# Substitution series for a nanobody designed against MthTI

The target was the type II restriction enzyme MthTI from Methanothermobacter thermautotrophicus.

Target sequence: MSNLLQAIMNIKSIQERNLGSYKGVQDSKNRMNQMGVTLEVFLKDAFCNTFDIENKDLVYSEYFSYLGNQNNPPDMILKGGDAVEVKKITGIKTSIQLNSSYPKSKLFVSDSRITEACKNCEDWEVKDIIYAIGTIPNRVLKLMFFVYGDCYAASPSIYQRIVEEVKGGLHSTGLEFSETNELGRINRVDPLGITDLRVRGMWIIKHPIKVFKNIIPPESIKNNNFNLIALMKAEKYKQFPKKDRKRIEAEDNIEVTDVKIKDPDNPAKLLDSVLVRYDEI

Starting nanobody (VHH), numbered sequentially along the chain: EVQLVESGGGVVQPGGSLRLSCAASGFTFSHNWMSWVRQAPGKGPEWVSRISSKFILTFYADSVKGRFTISRDNSKNTLYLQMNSLRPEDTALYYCARWTVGDTMDQSSSQGTLVTVSS

A model of the two together, with the target as the first chain:
Amino acid sequence: MSNLLQAIMNIKSIQERNLGSYKGVQDSKNRMNQMGVTLEVFLKDAFCNTFDIENKDLVYSEYFSYLGNQNNPPDMILKGGDAVEVKKITGIKTSIQLNSSYPKSKLFVSDSRITEACKNCEDWEVKDIIYAIGTIPNRVLKLMFFVYGDCYAASPSIYQRIVEEVKGGLHSTGLEFSETNELGRINRVDPLGITDLRVRGMWIIKHPIKVFKNIIPPESIKNNNFNLIALMKAEKYKQFPKKDRKRIEAEDNIEVTDVKIKDPDNPAKLLDSVLVRYDEI
Amino acid sequence: EVQLVESGGGVVQPGGSLRLSCAASGFTFSHNWMSWVRQAPGKGPEWVSRISSKFILTFYADSVKGRFTISRDNSKNTLYLQMNSLRPEDTALYYCARWTVGDTMDQSSSQGTLVTVSS
Repeated sequence: MSNLLQAIMNIKSIQERNLGSYKGVQDSKNRMNQMGVTLEVFLKDAFCNTFDIENKDLVYSEYFSYLGNQNNPPDMILKGGDAVEVKKITGIKTSIQLNSSYPKSKLFVSDSRITEACKNCEDWEVKDIIYAIGTIPNRVLKLMFFVYGDCYAASPSIYQRIVEEVKGGLHSTGLEFSETNELGRINRVDPLGITDLRVRGMWIIKHPIKVFKNIIPPESIKNNNFNLIALMKAEKYKQFPKKDRKRIEAEDNIEVTDVKIKDPDNPAKLLDSVLVRYDEI
Repeated sequence: EVQLVESGGGVVQPGGSLRLSCAASGFTFSHNWMSWVRQAPGKGPEWVSRISSKFILTFYADSVKGRFTISRDNSKNTLYLQMNSLRPEDTALYYCARWTVGDTMDQSSSQGTLVTVSS
């Protein structure tokens, strides 16, 4: 079965293979752009090692228990493994749009936004979720950041308390509200009764390169052709198969580093974590 | 128990050279970025240099660029600092430290090694 460490190794392999194939001057060394694929397809191929295969859907069905749609999280679930949510962004200064879903520390089968197909794809109650964030300035993938939700998002109760307080404030107005997944909807607010107001929580989150700048020096990623960064709790890293951990730790140009990060639920606490880096200069 | 033991300090004339060593134990050395920090008499700690887990990345304070070279040997769990063209202002107690949340000074794990640059 596939996992994030295998995906990292597969991305490194394809980056090195394509780099070696271009001995002359080339305008782009971005392998996603050279292959003409979207970030989501690139990531599916990374988990499945299918960059060079034409009939990918058969292999995808062997590695994924769920492939999603753009309206519902997650984008994919690895068989017996993690969920993955893909985000594409043009730069590190732009906040990441999460729309009406607050960020998830974990994915729960009870979450209201996931499909029945996702709930039934395996026998599961809770999964780790990877935010796979591709930074693609000028159509060139420069940064691939994999961050687990429990390193990045707070627990659901923190966000839910805010949602309930806002909903309570809206209901205290005495206006008539419709049942909705939104924070509120107020119908017929104008004299002709032809205007509705939708009150939506549109969640955004800072790019992880900004959040984790104290363990990722900016000068260490500036001017590189491509950077891959993965961040996870130390306990998660130890759950990967020993063979996958030994393989990635043996790579000369991959750095596996023990770091400490602030607990998203309580910044006074530090979490033992592992930072994995592949930097292509 | 984390232990960091520095050595290689001494007295040297301006323009001279010294090589500092830091023997590490009690943690996975090859999974840690390492730093050199110095503290001159009557002053606070000053970060000197940093090296990544597999020495791919090195960083230097502006005051030492071109004169100091940080290196490591992961098979020996040892960190090094080669100091050339030493100046009187380099006089300080030198420490090694693990880098996990910026430059952290943990004096409970280290005694340091004294470097004195004087004629």

All structures and binding outcomes described here were predicted by computation, and none was measured experimentally.

## CDR2 beside target Glu255

In round 1, the binder substitution Ile56→Asp was expected to make binding far weaker than that of the starting design. Ile56, in CDR2, had rested against target Asn253 and Glu255, whereas the aspartate variant could not be placed on the target with confidence. Replacing a hydrocarbon with a carboxylate beside Glu255 may have both removed packing and introduced repulsion. The starting design remained the running best.

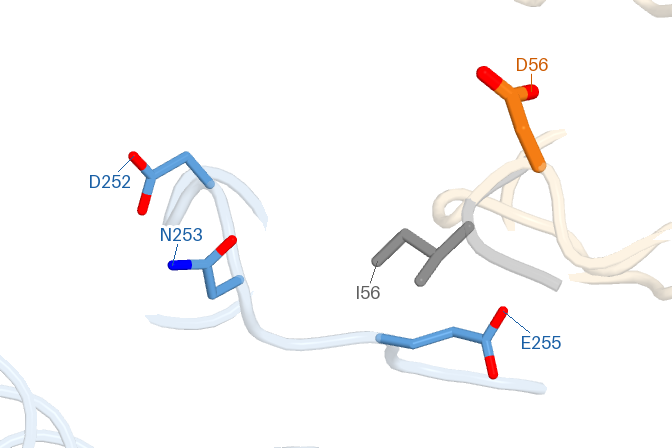
Binder Ile56→Asp is shown with target Asp252, Asn253 and Glu255, with the old side chain in gray, the new one in orange and target residues in blue. Each close-up shows one of several predicted models, with close polar atoms joined by dashes; the description keeps to bonds found in a majority of the models.

## CDR3 at target Asn214 and Lys260

In round 2, Val101→Tyr increased the binder's predicted affinity for the target. Valine at this CDR3 position had touched only target Lys260. Tyrosine kept that contact, extended to target Asn214 and Lys262, and hydrogen-bonded to Asn214. Elsewhere, packing was lost between binder His31 and target Asp258, and between binder Trp99 and target Pro217. A longer side chain with a polar tip plausibly suited this amide- and lysine-lined surface better than a small hydrocarbon did. Tyr101 was carried forward.

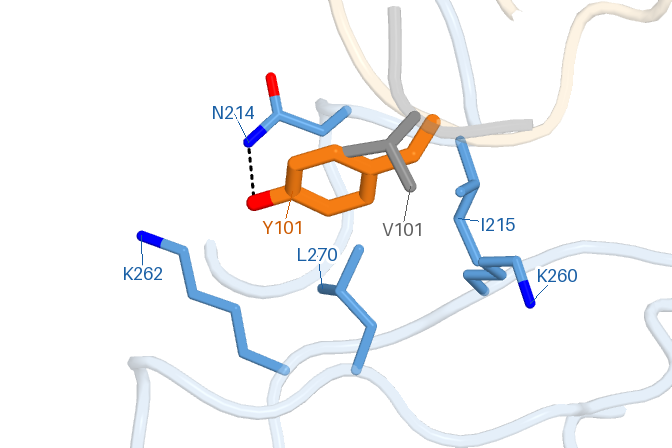
Binder Val101→Tyr is shown with target Asn214, Ile215, Lys260, Lys262 and Leu270.

Round 3 introduced Tyr101→Leu, which, put simply, was predicted to make the binder stick less tightly. Leucine retained the contact with target Lys260 but gave up those with Asn214 and Lys262, and binder Thr100 lost its main-chain hydrogen bond to Lys260. Binder His31 gained packing against target Val256 and Asp258 and a hydrogen bond to the latter, apparently without compensating. Like valine, leucine had no polar group to offer these surroundings, which may explain the result. Tyr101 was kept.

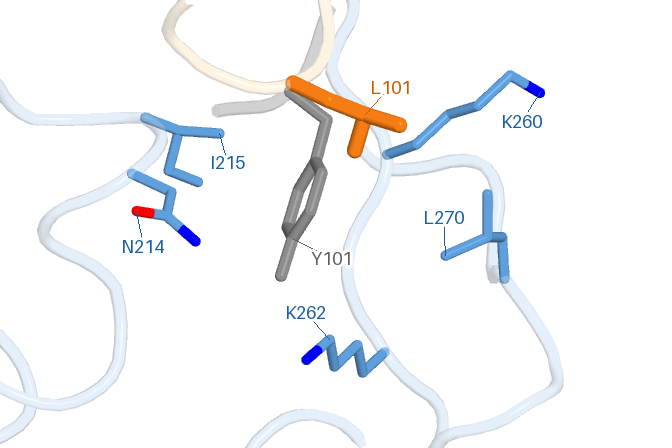
Binder Tyr101→Leu is shown with target Asn214, Ile215, Lys260, Lys262 and Leu270.

The Thr100→Leu variant of round 4 was expected to bind about as well as the running best. Threonine had leaned on Val259 in a target strand, while leucine leaned on the adjacent Lys260, and both made the main-chain hydrogen bond with Lys260. Binder His31 also reached target Val256, and binder Trp99 regained target Pro217. Exchanging one packing partner for its neighbour seemed to bring no net benefit, and Thr100 stayed.

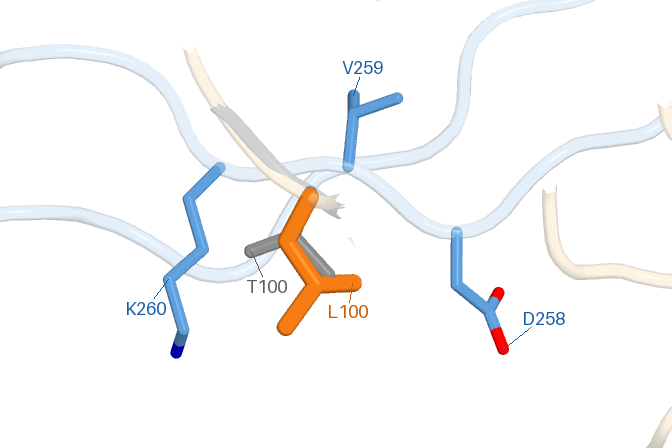
Binder Thr100→Leu is shown with target Asp258, Val259 and Lys260.

The substitution in round 5 was Thr100→Gln, and the binder's modelled hold on the target was neither appreciably tighter nor looser. Glutamine preserved threonine's contact with target Val259 and its main-chain bond with Lys260, and added packing against Lys260. Binder His31 gained a hydrogen bond to target Glu249 and a contact with Val256. The contacts did not explain why these additions failed to help. The running best was unchanged.

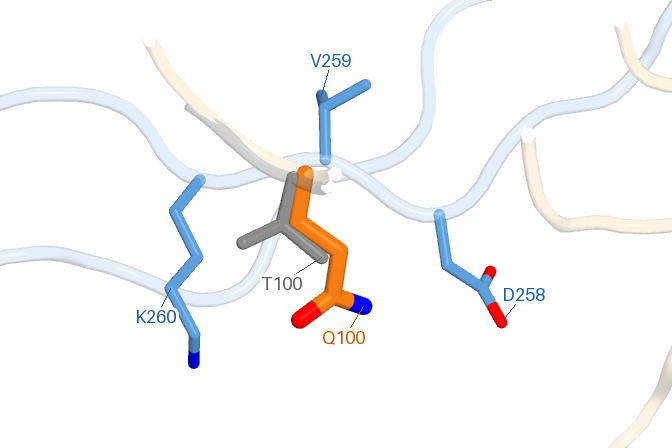
Binder Thr100→Gln is shown with target Asp258, Val259 and Lys260.

For the Thr100→Phe variant of round 6, binding was expected to be stronger than the running best's. Where threonine had packed only against target Val259, phenylalanine lay along Asp258, Val259 and Lys260, with the main-chain bond to Lys260 intact. A broad, rigid ring probably covered this strand more effectively than leucine or glutamine, neither of which had reached Asp258. Phe100 entered the running best.

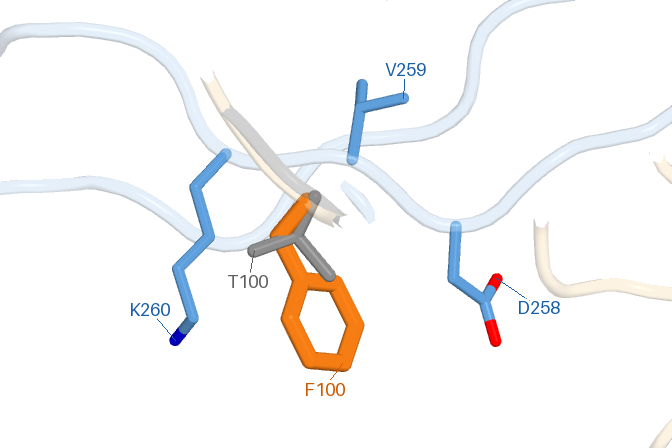
Binder Thr100→Phe is shown with target Asp258, Val259 and Lys260.

In round 7, the Gly102→Ser variant's computed affinity decreased. Glycine had formed a main-chain hydrogen bond with Asn214, in a target loop. Serine kept it and added packing and further hydrogen bonding to the same residue. Binder Asp103 also bonded to Asn214, binder His31 bonded to target Glu249, and binder Lys54 met target Ile254, but binder Phe100 lost touch with target Val259. Accommodating a side chain here may have shifted CDR3 at a cost greater than the new contacts repaid. Gly102 was retained.

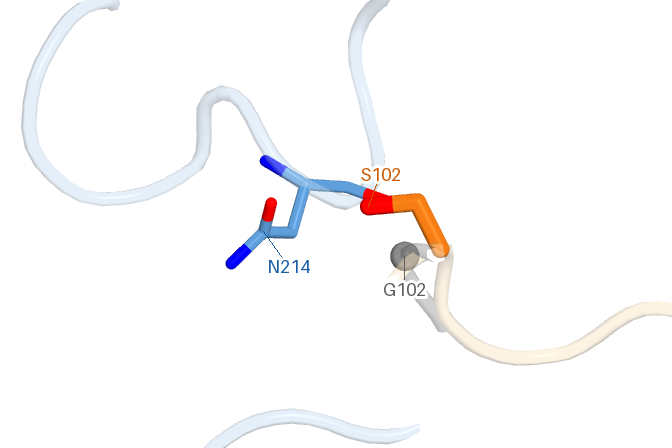
Binder Gly102→Ser is shown with target Asn214.

Round 8 tested Gly102→Val, which was predicted to make the binder stick less tightly. Valine maintained the main-chain bond to target Asn214 and packed against that residue. However, binder Phe100 lost its main-chain bond to target Lys260, binder Tyr101 lost its packing there, and binder Phe59 parted from target Pro217. New contacts from binder His31 to target Val256 and Asp258, and a hydrogen bond from binder Trp33 to target Glu255, did not offset this. Since polar and nonpolar replacements both disturbed Phe100, the loop probably depended on glycine's small size or backbone freedom. Gly102 again stayed.

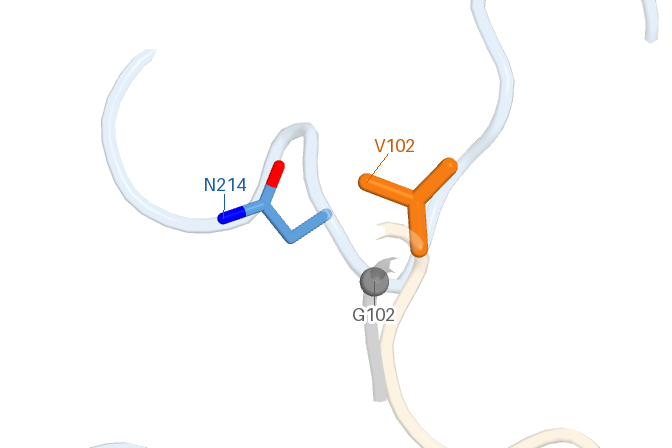
Binder Gly102→Val is shown with target Asn214.

## CDR1 and CDR2 around target Thr257 and Ser220

The Trp33→Tyr variant of round 9 was expected to bind more tightly than the running best. Tryptophan, in CDR1, had contacted target Pro217 and Thr257, while tyrosine contacted only Thr257. The contacts therefore did not account for the gain, although a smaller aromatic ring may have fitted more comfortably against the strand. Tyr33 was carried forward.

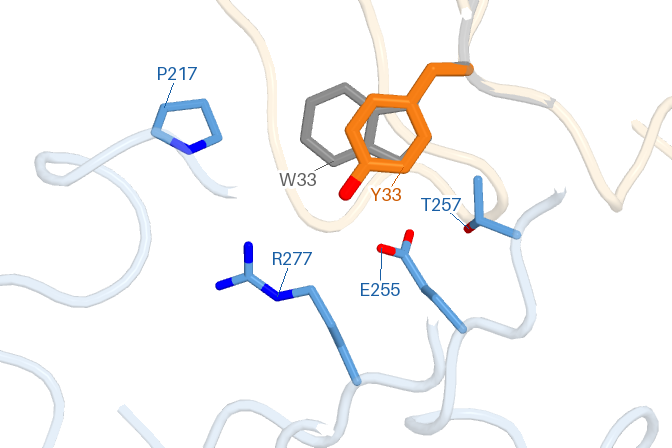
Binder Trp33→Tyr is shown with target Pro217, Glu255, Thr257 and Arg277.

The substitution in round 10 was Leu57→Asn, which left the binder's modelled hold about the same. Leucine, in CDR2, had rested on Ser220 in a target helix. Asparagine gave up that contact and hydrogen-bonded to Asp279 in a target strand. The polar interaction appeared roughly to balance the lost packing, and Leu57 remained in the running best.

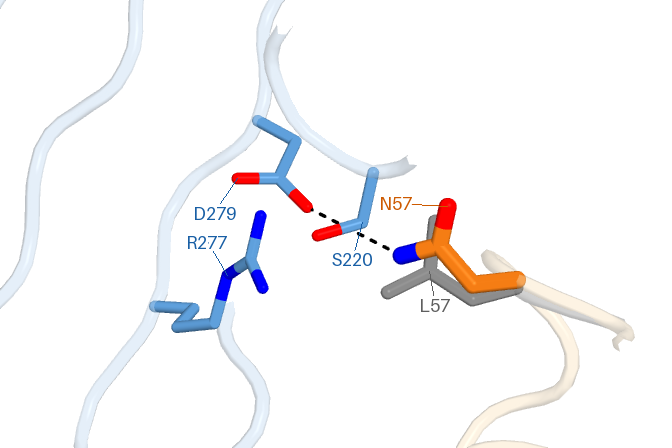
Binder Leu57→Asn is shown with target Ser220, Arg277 and Asp279.

For the Tyr33→Asn variant of round 11, binding was expected to be far weaker than the running best's. Tyrosine had sat against target Thr257, but with asparagine no reliable arrangement of the complex was obtained, so new contacts could not be assigned. As both tryptophan and tyrosine had supported a complex, a small amide presumably lacked the bulk or flat surface needed here. Tyr33 was kept.

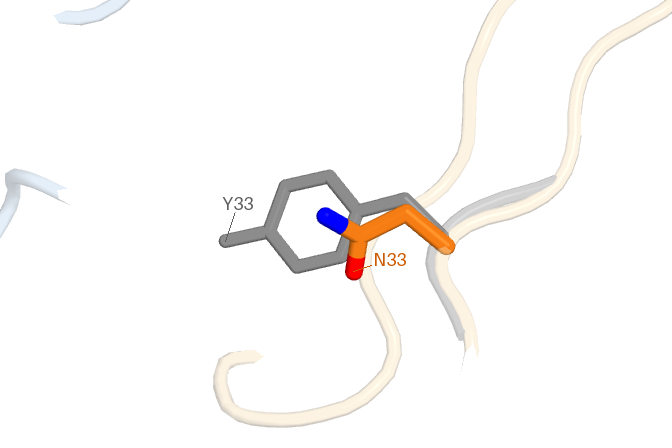
Binder Tyr33→Asn is shown with the old binder superimposed on the new pose and no target residue near enough to draw.

In round 12, Leu57→Phe increased the predicted affinity. Phenylalanine preserved leucine's contact with target Ser220 and also packed against Arg277 and Asp279. Leucine had touched only the helix and asparagine only the strand, so the advantage probably came from spanning both. Aromatic rings can also interact favorably with the guanidinium group of arginine. Phe57 joined the running best.

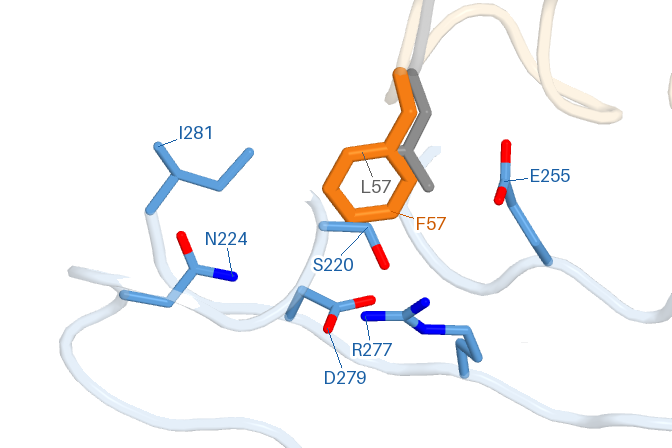
Binder Leu57→Phe is shown with target Ser220, Asn224, Glu255, Arg277, Asp279 and Ile281.

Round 13 introduced Ile56→Asn, which in the model made the binder stick less tightly. Isoleucine had lain against target Glu255, whereas asparagine found no consistent partner. Binder Ser52 lost its hydrogen bond to Glu255 while binder Tyr33 and Ser53 gained bonds to it, and binder Phe55 met target Asn253. Binder Phe57 also came away from target Arg277 and Asp279. Because a neutral amide was unfavorable as well as aspartate, position 56 seemed to need nonpolar packing, perhaps to keep CDR2 seated. Ile56 was retained.

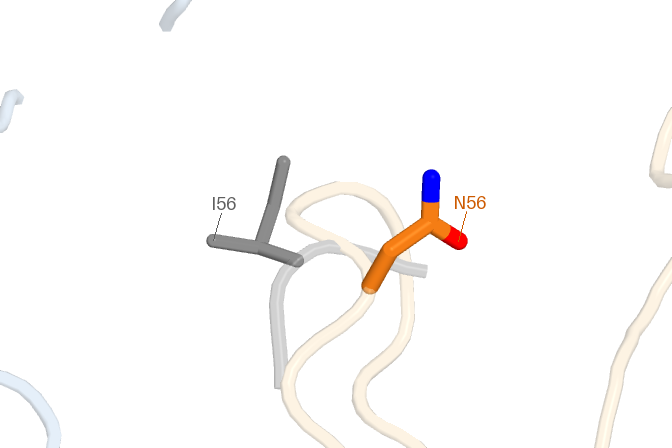
Binder Ile56→Asn is shown with the old binder overlaid on the new pose and no target residue close enough to include.

The Phe55→Asn variant of round 14 was expected to bind slightly more tightly than the running best. Both residues at this CDR2 position only grazed target Glu255, so direct contacts did not explain the small gain. Asparagine is common in turns and may have suited the loop better than a little-used hydrophobic ring. Asn55 was carried forward.

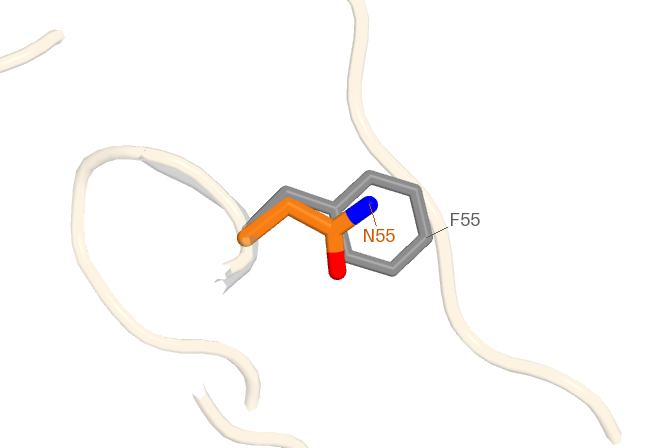
Binder Phe55→Asn is shown without target residues, none being near enough to draw.

## CDR3 beside target Lys260 and Lys262

The substitution in round 15 was Tyr101→Gln, and the binder's predicted hold was essentially unchanged. Glutamine contacted only target Lys260, giving up tyrosine's hydrogen bond to Asn214 and its packing against Asn214 and Lys262. Valine and leucine had shown the same limited contact yet fared worse than tyrosine, so contacts alone did not explain this position. A long side chain with a polar end may have mattered more, although glutamine was tested alongside substitutions that the earlier variants lacked. Tyr101 stayed.

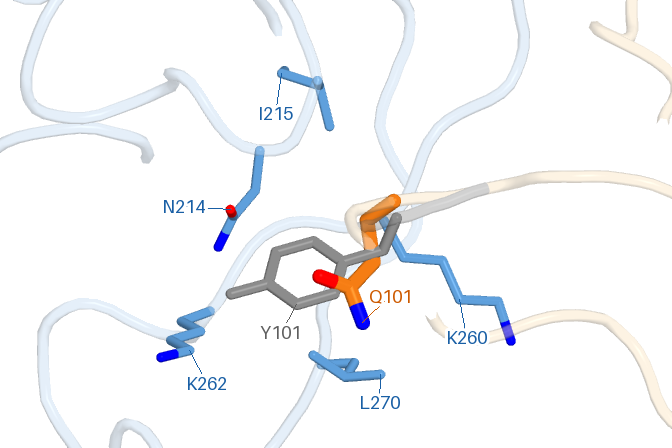
Binder Tyr101→Gln is shown with target Asn214, Ile215, Lys260, Lys262 and Leu270.

## The complete interface

The best design overall was that of round 14, combining Trp33→Tyr, Phe55→Asn, Leu57→Phe, Thr100→Phe and Val101→Tyr. It was predicted to bind far better than the starting design, and its interface was modelled with confidence.

Final sequence: EVQLVESGGGVVQPGGSLRLSCAASGFTFSHNYMSWVRQAPGKGPEWVSRISSKNIFTFYADSVKGRFTISRDNSKNTLYLQMNSLRPEDTALYYCARWFYGDTMDQSSSQGTLVTVSS

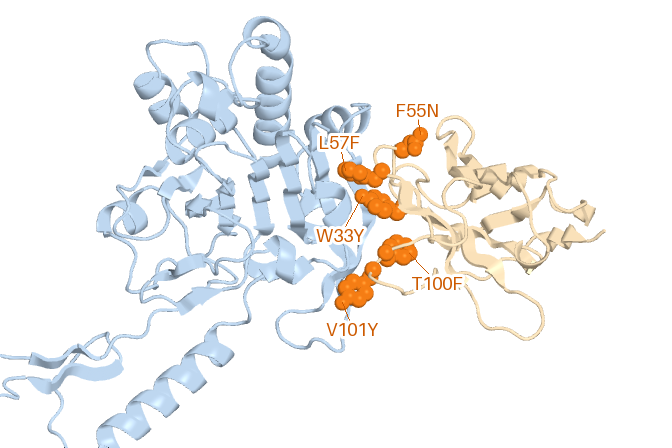
The whole final complex is shown with the target in pale blue, the binder in pale orange and the side chains that differ from the start as orange spheres.

The predictions favored a binder that followed the target strand from Glu255 to Lys260 with hydrogen bonds. Binder Ser52 and Ser53 supplied small polar groups at target Glu255 and Thr257, while binder His31 and Phe100 made main-chain bonds with target Asp258 and Lys260, respectively. Binder Lys54 bonded to the target backbone at Glu249, Glu251 and Ile254. Alongside, binder Trp99 covered target Asn214 and Ile215, and binder Phe59 covered target Pro217, Glu219 and Ser220. Of these binder positions only 100 was varied, so preferences at the others remained untested.

Among the varied binder positions, the predictions favored tyrosine at 33 against target Thr257, phenylalanine at 57 bridging target Ser220, Arg277 and Asp279, and phenylalanine at 100 along the strand. They also favored nonpolar isoleucine at 56, glycine at 102, a polar-tipped tyrosine or glutamine at 101 and, slightly, asparagine at 55. They disfavored a small amide at 33, a polar or especially an acidic residue at 56, purely aliphatic side chains at 101, and adding a side chain at 102, even one that made new hydrogen bonds.